# An antibody Fv against a DUF2218 protein

The target is a DUF2218 domain-containing protein from Actinomycetes, possibly just one domain of it. Its site is largely helical, with a hydrophobic patch among arginines and histidines.

Target sequence: MATDAPARYAKQLGSHLGRRLTVVNEDSATRILFDGGECRLVCGDNALHMYASGSSEEVLDRIEDVVGRHLERFGARAGLVVNWVR

Starting Fv: VH: QVQLQQSGAELMKPGASVKISCKATGYSLTKYWTAWVKQRPGHGLEWIGEIYPANGKTNYNEKFKGKATFTADTSSNTAYMQLSSLTSEDSAVYYCARVGTFLSEDYYWGQGTTLTVSS VL: DIQMTQTTSSLSASLGDRVTISCRASQDIVSELNWYQQKPDGTVKLLIYYAKFLQSGVPSRFSGSGSGTDYSLTISNLEQEDIATYFCQQEYSDTETFGGGTKLEIK

Co-folded model of the target and the binder:
């Protein structure tokens, strides 16, 4: 996800999803723990890198959908787009 | 099997307080938020708030602040809601529910507890 | 607070019909919406979570759709046991709210 504010979106996503999910803040990443998988958020230069993993293709699809929809909602005014690659 | 067993019906007088229990079986209360919901005829469902028993954190609907107080006893795996200064407006069915997560099908409701407040 | 509006308070349909129950949020809730069935005896069951995922044990004739502010529950091939009140609920905000409910009757 291309953005000039990757840390802000990572914090915003972690705060929102952290109401129900375990969020682990590491020095270089934010990890969001789902049942059967996780999403790791890493701030890059003008980008937020997102790494999803899951116990099945179905779980992985759901994690990508949840994370992607929320980030696009948070970045709607900036026209943010999330694309997943496998 | 996940189950939430609520305490029985209560008949109370105005001004009193009542404590409704919600005993969880099949899972640990410390792993989930527990929500409380009010239902009166003609008023639909109203979310009262929730508690996370592992650390005691609560969120209350502003409408119910001062009316409802949530506690939990993790040793008995039981959540509680106390309603204070009862009025006829508090007559309702009250539900507890396990709150799920975005990818979890873990929404389980108790059977409901009928509270009647009358003089 | 996020207001959840179910404009249809009651609905009458025939066995075998397809019905759609609508739910509108006062702001974008990012698909954080659940559908519940409350039977006449007061029993409440989750049908759909995250707007579109079917709860385990719920018949496939139930489906959810929508995004943003507009969401729908569709019941295909109505059966007698589908007599119930259907509620939507948002979980996006810290204060969760329910729609007013849609009572389904079979004529």
């Amino acid at each position: 996800m291309a953005t000039d504010a990757p840390a802000r979106y990572a914090k915003q996503l972690g705060s929102h999803l952290g109401r129900r999910l375990t969020v682990v803040n590491e020095d270089s990443a934010t990890r969001i723990l789902f049942d059967g998988g996780e999403c790791r958020l890493v701030c890059g230069d003008n980008a937020l890198h997102m790494y999803a993993s899951g116990s099945s293709e179905e779980v992985l699809d759901r994690i990508e959908d949840v994370v992607g929809r929320h980030l696009e909602r948070f970045g709607a005014r900036a026209g943010l787009v999330v694309n997943w690659v496998r | 099997q996940v189950q939430l067993q609520q305490s029985g019906a209560e008949l109370m007088k105005p001004g009193a307080s009542v404590k409704i229990s919600c005993k969880a079986t099949g899972y640990s209360l410390t792993k989930y938020w527990t929500a409380w919901v009010k239902q009166r005829p003609g008023h639909g469902l109203e979310w009262i708030g929730e508690i996370y028993p592992a650390n005691g954190k609560t969120n209350y609907n502003e409408k119910f602040k001062g009316k409802a107080t949530f506690t939990a006893d993790t040793s008995s795996n039981t959540a509680y809601m106390q309603l204070s200064s009862l009025t006829s407006e508090d007559s309702a069915v009250y539900y507890c529910a396990r709150v799920g997560t975005f990818l979890s099908e873990d929404y389980y409701w108790g059977q409901g507890t009928t509270l009647t407040v009358s003089s | 607070d996020i207001q959840m509006t179910q404009t249809t308070s009651s609905l009458s349909a025939s066995l075998g019909d397809r019905v759609t129950i609508s739910c509108r949020a006062s702001q974008d809730i990012v698909s954080e919406l659940n559908w519940y069935q409350q039977k006449p005896d007061g029993t409440v069951k989750l049908l759909i979570y995250y707007a579109k995922f079917l709860q385990s044990g719920v018949p496939s004739r139930f489906s959810g759709s929508g995004s943003g502010t507009d969401y729908s529950l569709t019941i295909s091939n109505l059966e007698q046991e589908d007599i119930a009140t259907y509620f939507c609920q948002q979980e996006y905000s810290d204060t969760e709210t329910f729609g007013g409910g849609t009572k389904l009757e079979i004529k």

The structures and outcomes here are all computed predictions, and no binding has been measured. Binder residues are marked HC (heavy chain) or LC (light chain) and numbered sequentially along each chain; unmarked residues belong to the target. Each variant is made from, and compared with, the best design so far, called the template.

At the start, HC CDR3 lies against L17, L21, F34, I63 and V66. LC CDR1 meets R69, H70 and R73, LC CDR2 runs beside R62 and D65, and LC CDR3 faces H16, R19 and R20.

## The R62 edge and the hydrophobic patch

With LC F53Y and LC D94V, the binder is predicted to hold the target much as before. The ring at LC 53 still rests on R62, and its new hydroxyl hydrogen-bonds to D65. At LC 94, valine replaces a salt bridge to R19 with simple packing. A gain may offset a loss, or both may be unimportant. The template stays unchanged.

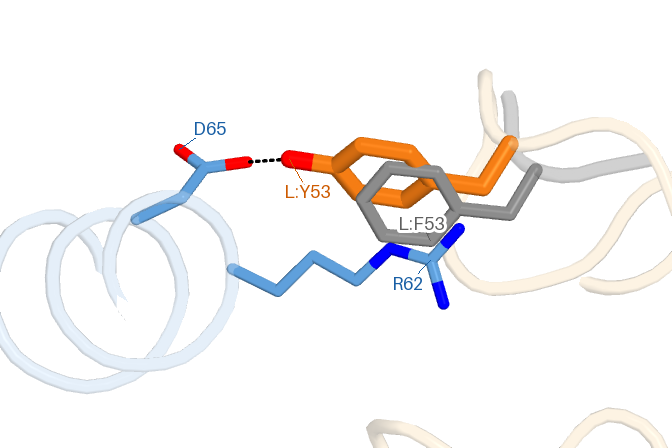
LC F53Y beside R62 and D65, with the old side chain gray, the new one orange and target residues blue. Here and below, any dashes link polar atoms that lie close in one sampled model; the text follows the consensus of the predictions, so the two can differ.

The affinity of the variant pairing HC L103Y with LC F53Y is estimated to be close to the template's. Leucine at HC 103 touches F34, R62, I63 and V66, whereas the larger, flatter tyrosine keeps only F34 and V66. LC Y53 again bonds to D65, and again the pair brings no net benefit. Neither edit is kept.

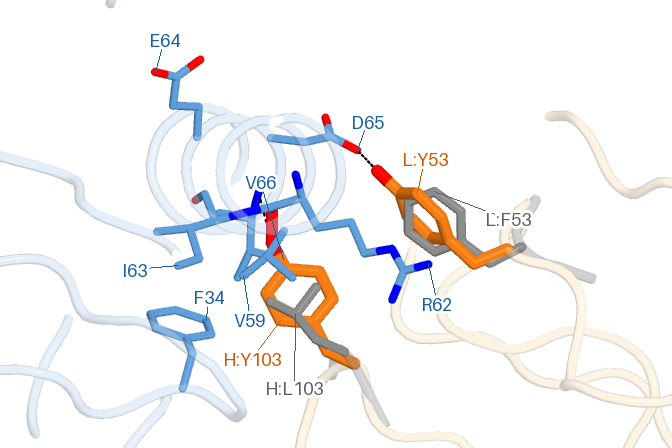
HC L103Y and LC F53Y with F34, R62, I63, D65 and V66.

The binder bearing HC F102L and LC D28G is expected to stick about as well as the template. HC F102 lies against L17, L21 and V66, of which leucine retains only V66. Glycine at LC 28 gives up the aspartate's packing and salt bridge with R73. Neither the aromatic ring nor that charge pair seems essential, though the edits are not adopted.

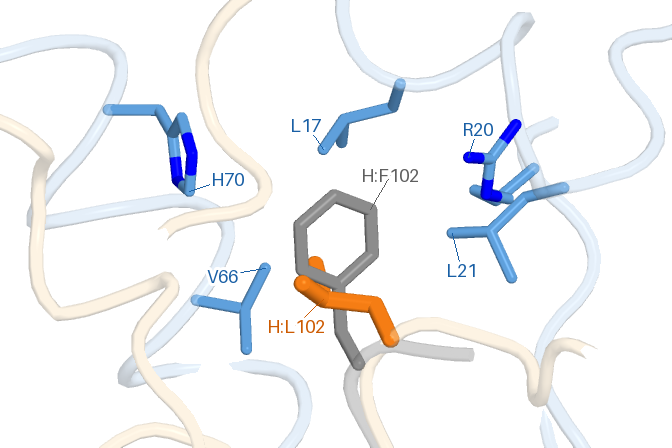
HC F102L among L17, R20, L21, V66 and H70.

With HC F102T and LC Y50K, the modelled binder grips the target less avidly, and both edits are dropped. Threonine keeps L21 and V66 but loses L17. Lysine abandons the tyrosine's packing against V66 and H70 and only grazes R69. Nearby, LC E32 trades its links to H16 and R19 for a salt bridge with R69. Both edits replace a ring with a more polar side chain, and either could be responsible.

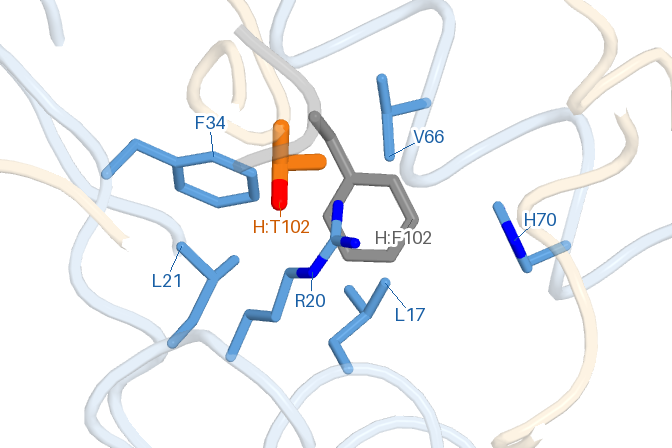
HC F102T among L17, R20, L21, F34, V66 and H70.

The LC Y50R variant's estimated affinity is lower than the template's, so tyrosine stays. Its contacts with V66 and H70 vanish in the variant, and the arginine sits close to the positive R69. New HC hydrogen bonds to the target backbone at G18, R19 and R20 do not compensate. Lost packing and charge repulsion are plausible causes, and would fit the lysine variant too.

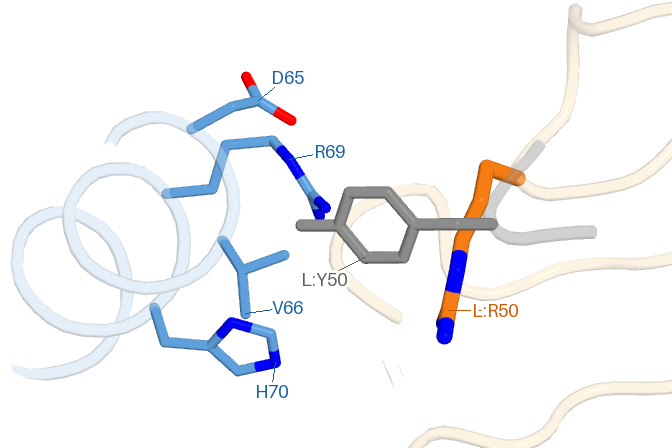
LC Y50R beside D65, V66, R69 and H70.

## The light chain around R19, R62 and R73

The binder bearing LC Y92F and LC D94T is predicted to stick better than the template. Phenylalanine preserves the tyrosine's contact with H16 and backbone hydrogen bond to R19, and also reaches F74. Threonine exchanges the salt bridge with R19 for a hydrogen bond, while LC Q27 and the LC D28 backbone gain hydrogen bonds to R73. Removing the hydroxyl may let the ring settle against nonpolar F74, but neither edit is tested alone. Both enter the template.

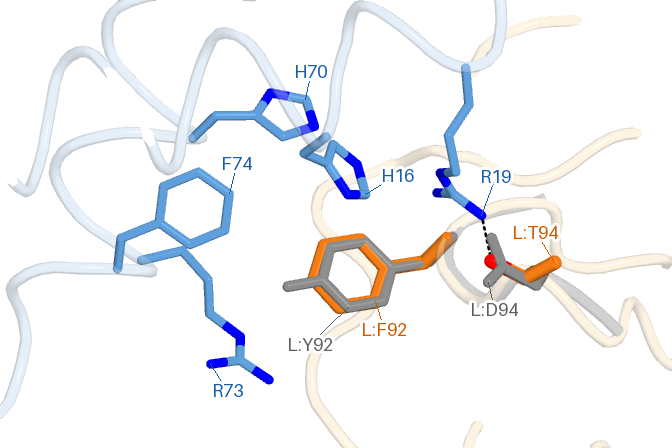
LC Y92F and LC D94T with H16, R19, H70, R73 and F74.

With LC Y49W, the binder is expected to bind less avidly. This framework tyrosine only brushes R62 in the current template, whereas tryptophan packs against it. Meanwhile, contact with V66 passes from HC L103 to HC F102. The larger ring may disturb the neighbouring HC loop, although the contacts give no clear explanation. The edit is discarded.

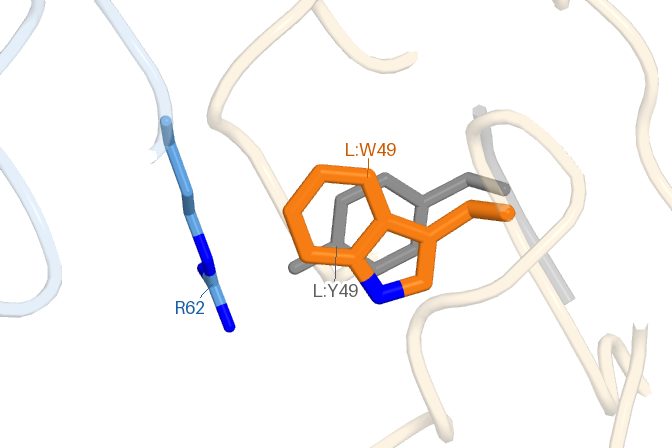
LC Y49W next to R62.

For LC V30E with LC S31Y, estimated affinity falls far below the template's. In the template, LC V30 nestles against R69, H70 and R73, and LC S31 hydrogen-bonds to R69. The variant cannot be placed reliably on the target, so its contacts are unknown. Glutamate might seem suited to nearby arginines, but burying a charge is costly, and tyrosine needs much more room than serine. Either could be the problem, and neither is kept.

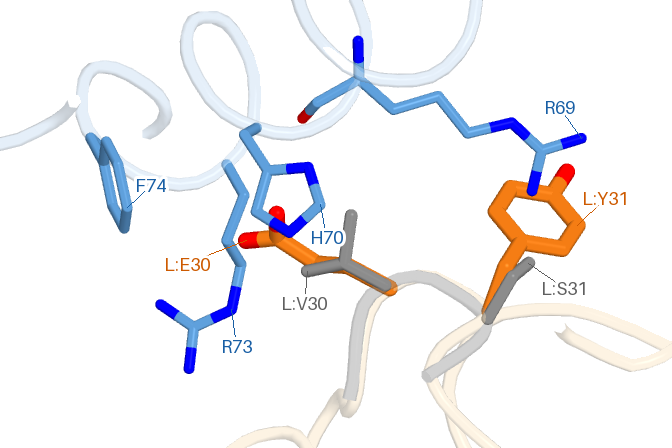
LC V30E and LC S31Y, laid onto the template's pose, with R69, H70, R73 and F74.

## The heavy chain loops and the light chain aromatics

The binder bearing HC L29I sticks, by prediction, about as well as the template. Neither leucine nor isoleucine at this CDR1 position makes a lasting contact with the target, so the conservative swap probably leaves the interface alone. Leucine remains.

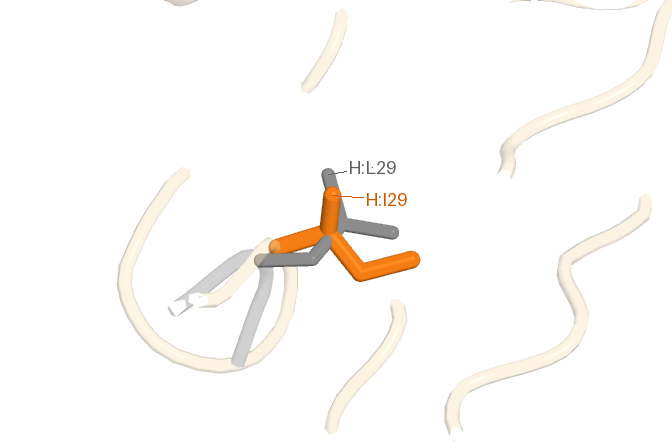
HC L29I, with no target residue near enough to draw.

With HC T101I and HC F102W, predicted binding weakens. HC T101 rests against R20, while isoleucine merely skims L21. Tryptophan adds V66 and H70 to L17 and L21, the phenylalanine's partners in this template, but HC L103 loses I63. Wider contact at one position may come at its neighbours' expense. The two effects cannot be separated, and the template stands.

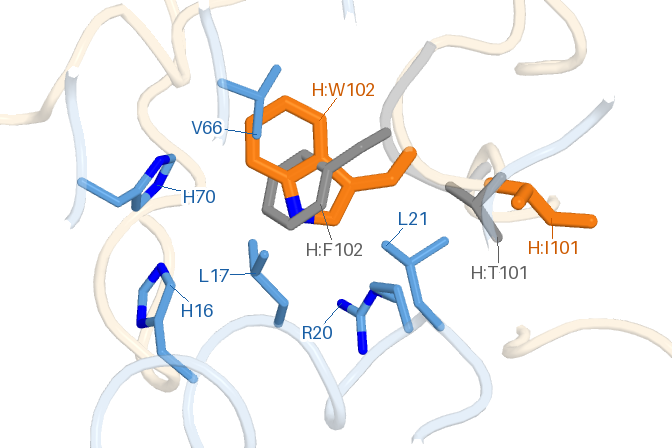
HC T101I and HC F102W with H16, L17, R20, L21, V66 and H70.

The variant with LC F53V and LC F92T has a far lower estimated affinity than the template and is set aside. The edits remove one ring from R62 and another from H16 and F74, and no dependable bound arrangement emerges. Small branched side chains probably cannot cover the same surfaces, though which loss matters more is unresolved.

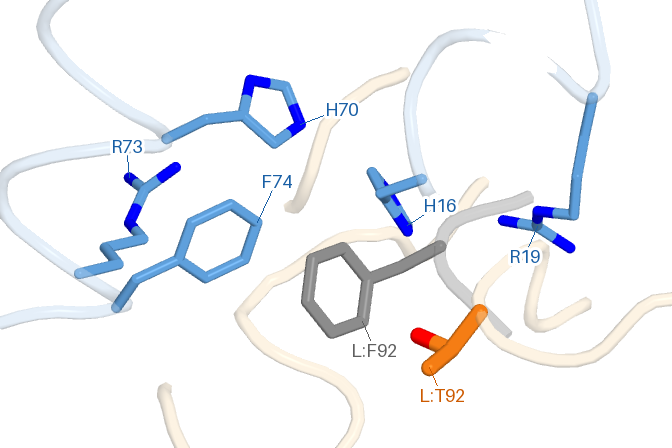
LC F92T with H16, R19, H70, R73 and F74.

The binder bearing HC F102I is computed to stick better than the template. Where phenylalanine touches L17 and L21, isoleucine touches L21, F34 and V66. HC T101 regains L21, although HC L103 loses I63. Shape seems to matter more than size: isoleucine branches near the backbone and stays wholly nonpolar, whereas leucine branches farther out and threonine carries a hydroxyl. Those comparisons are tentative, since the earlier variants each carry a second edit. HC F102I joins the template.

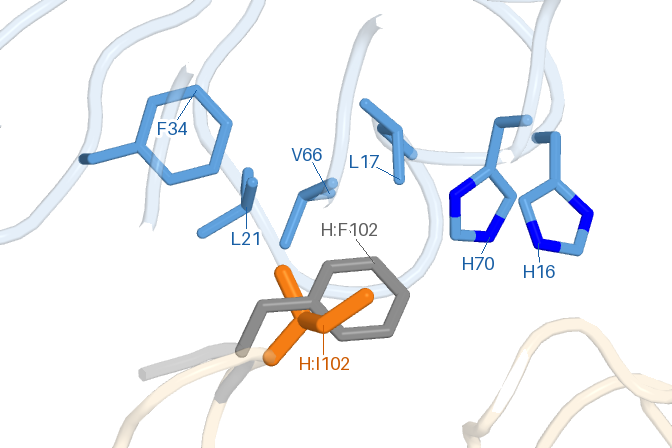
HC F102I among H16, L17, L21, F34, V66 and H70.

## The surroundings of LC 91 and LC 30

With LC F53Y and LC E91D, the binder is expected to bind much as before. LC 53 stays against R62, this time without a bond to D65. LC E91 hardly reaches R19, but aspartate forms salt bridges with R19 and R20 and a backbone hydrogen bond to R19. Elsewhere, R73 loses its hydrogen bonds to LC Q27 and LC D28 and its packing with LC F92, perhaps cancelling the gain. Neither edit is retained.

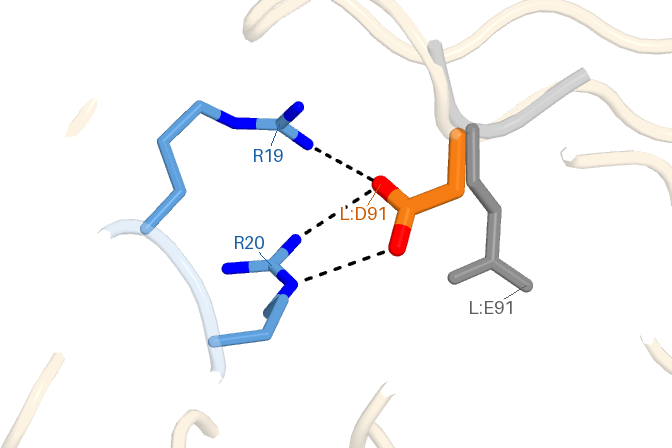
LC E91D beside R19 and R20.

The affinity of the LC D28Q and LC V30T variant is estimated to be far lower than the template's. Glutamine keeps the packing and backbone bond to R73 but loses the salt bridge. Threonine keeps valine's partners and adds a hydrogen bond to H70, while LC F92 loses F74. These modest changes do not readily explain so large a drop. Since glycine at LC 28 appears tolerated earlier, polarity at LC 30 is a reasonable but unproven suspect. Both edits are dropped.

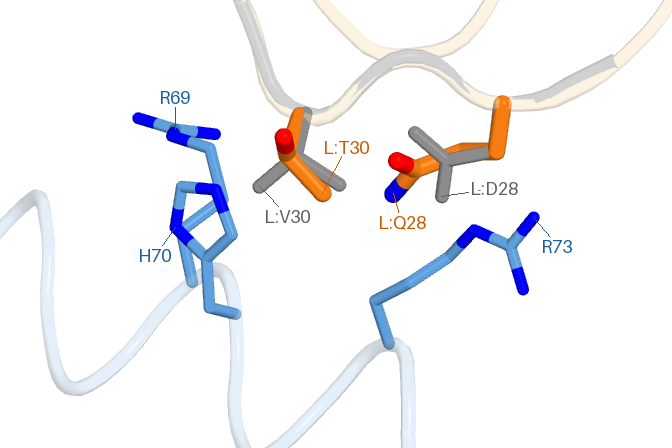
LC D28Q and LC V30T beside R69, H70 and R73.

The binder bearing LC V30A and LC E91S is predicted to stick better than the template. Alanine keeps H70 and R73 but lets go of R69, and serine, like the glutamate before it, scarcely meets R19. LC F92 gains H70, while LC D28 loses its salt bridge to R73. A smaller nonpolar residue may let the loops sit closer, or removing a little-used charge may help. Both edits are carried forward, without separate credit.

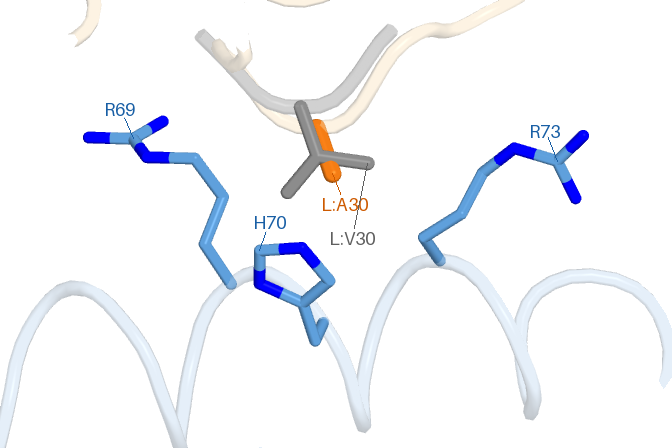
LC V30A beside R69, H70 and R73.

## The whole interface

This last template is the best design overall, with predicted binding far better than the start's. It carries HC F102I, LC V30A, LC E91S, LC Y92F and LC D94T.

Final Fv: VH: QVQLQQSGAELMKPGASVKISCKATGYSLTKYWTAWVKQRPGHGLEWIGEIYPANGKTNYNEKFKGKATFTADTSSNTAYMQLSSLTSEDSAVYYCARVGTILSEDYYWGQGTTLTVSS VL: DIQMTQTTSSLSASLGDRVTISCRASQDIASELNWYQQKPDGTVKLLIYYAKFLQSGVPSRFSGSGSGTDYSLTISNLEQEDIATYFCQQSFSTTETFGGGTKLEIK

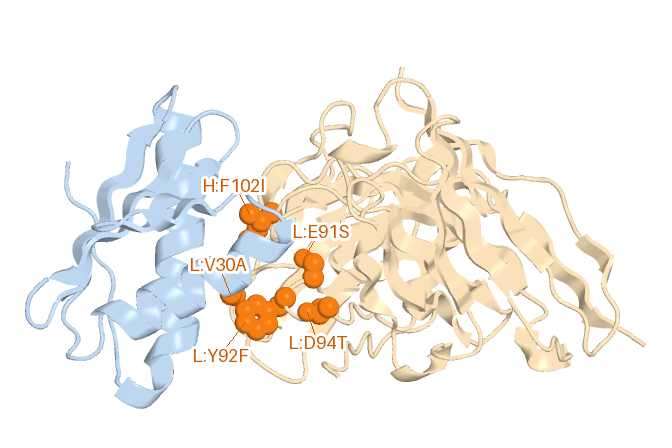
The final complex, with the target pale blue, the binder pale orange and side chains that differ from the start as orange spheres.

The predictions favor well-fitted nonpolar packing: isoleucine at HC 102 against L21 and V66, tyrosine at LC 50 over V66, and, on the evidence of paired edits, phenylalanine at LC 92 against H16 and F74 and a small nonpolar residue at LC 30. Leucine or tyrosine appears acceptable at HC 103, as does phenylalanine or tyrosine at LC 53.

Around this packing, the favored design keeps polar partners. HC E50 and LC E96 pair with R20, LC E32 bonds to H16 and H70, and LC K52 pairs with D65, though none is tested by an edit. R19 is held by hydrogen bonds, and neutral polar residues suffice at LC 91 and LC 94.

The predictions disfavor positive charge at LC 50 and tryptophan at LC 49. Less certainly, they disfavor polar residues at LC 30, added bulk across HC 101 and HC 102, and removing the rings at LC 53 and LC 92 together. Although this site is rich in arginine, they appear to reward fit more than additional salt bridges.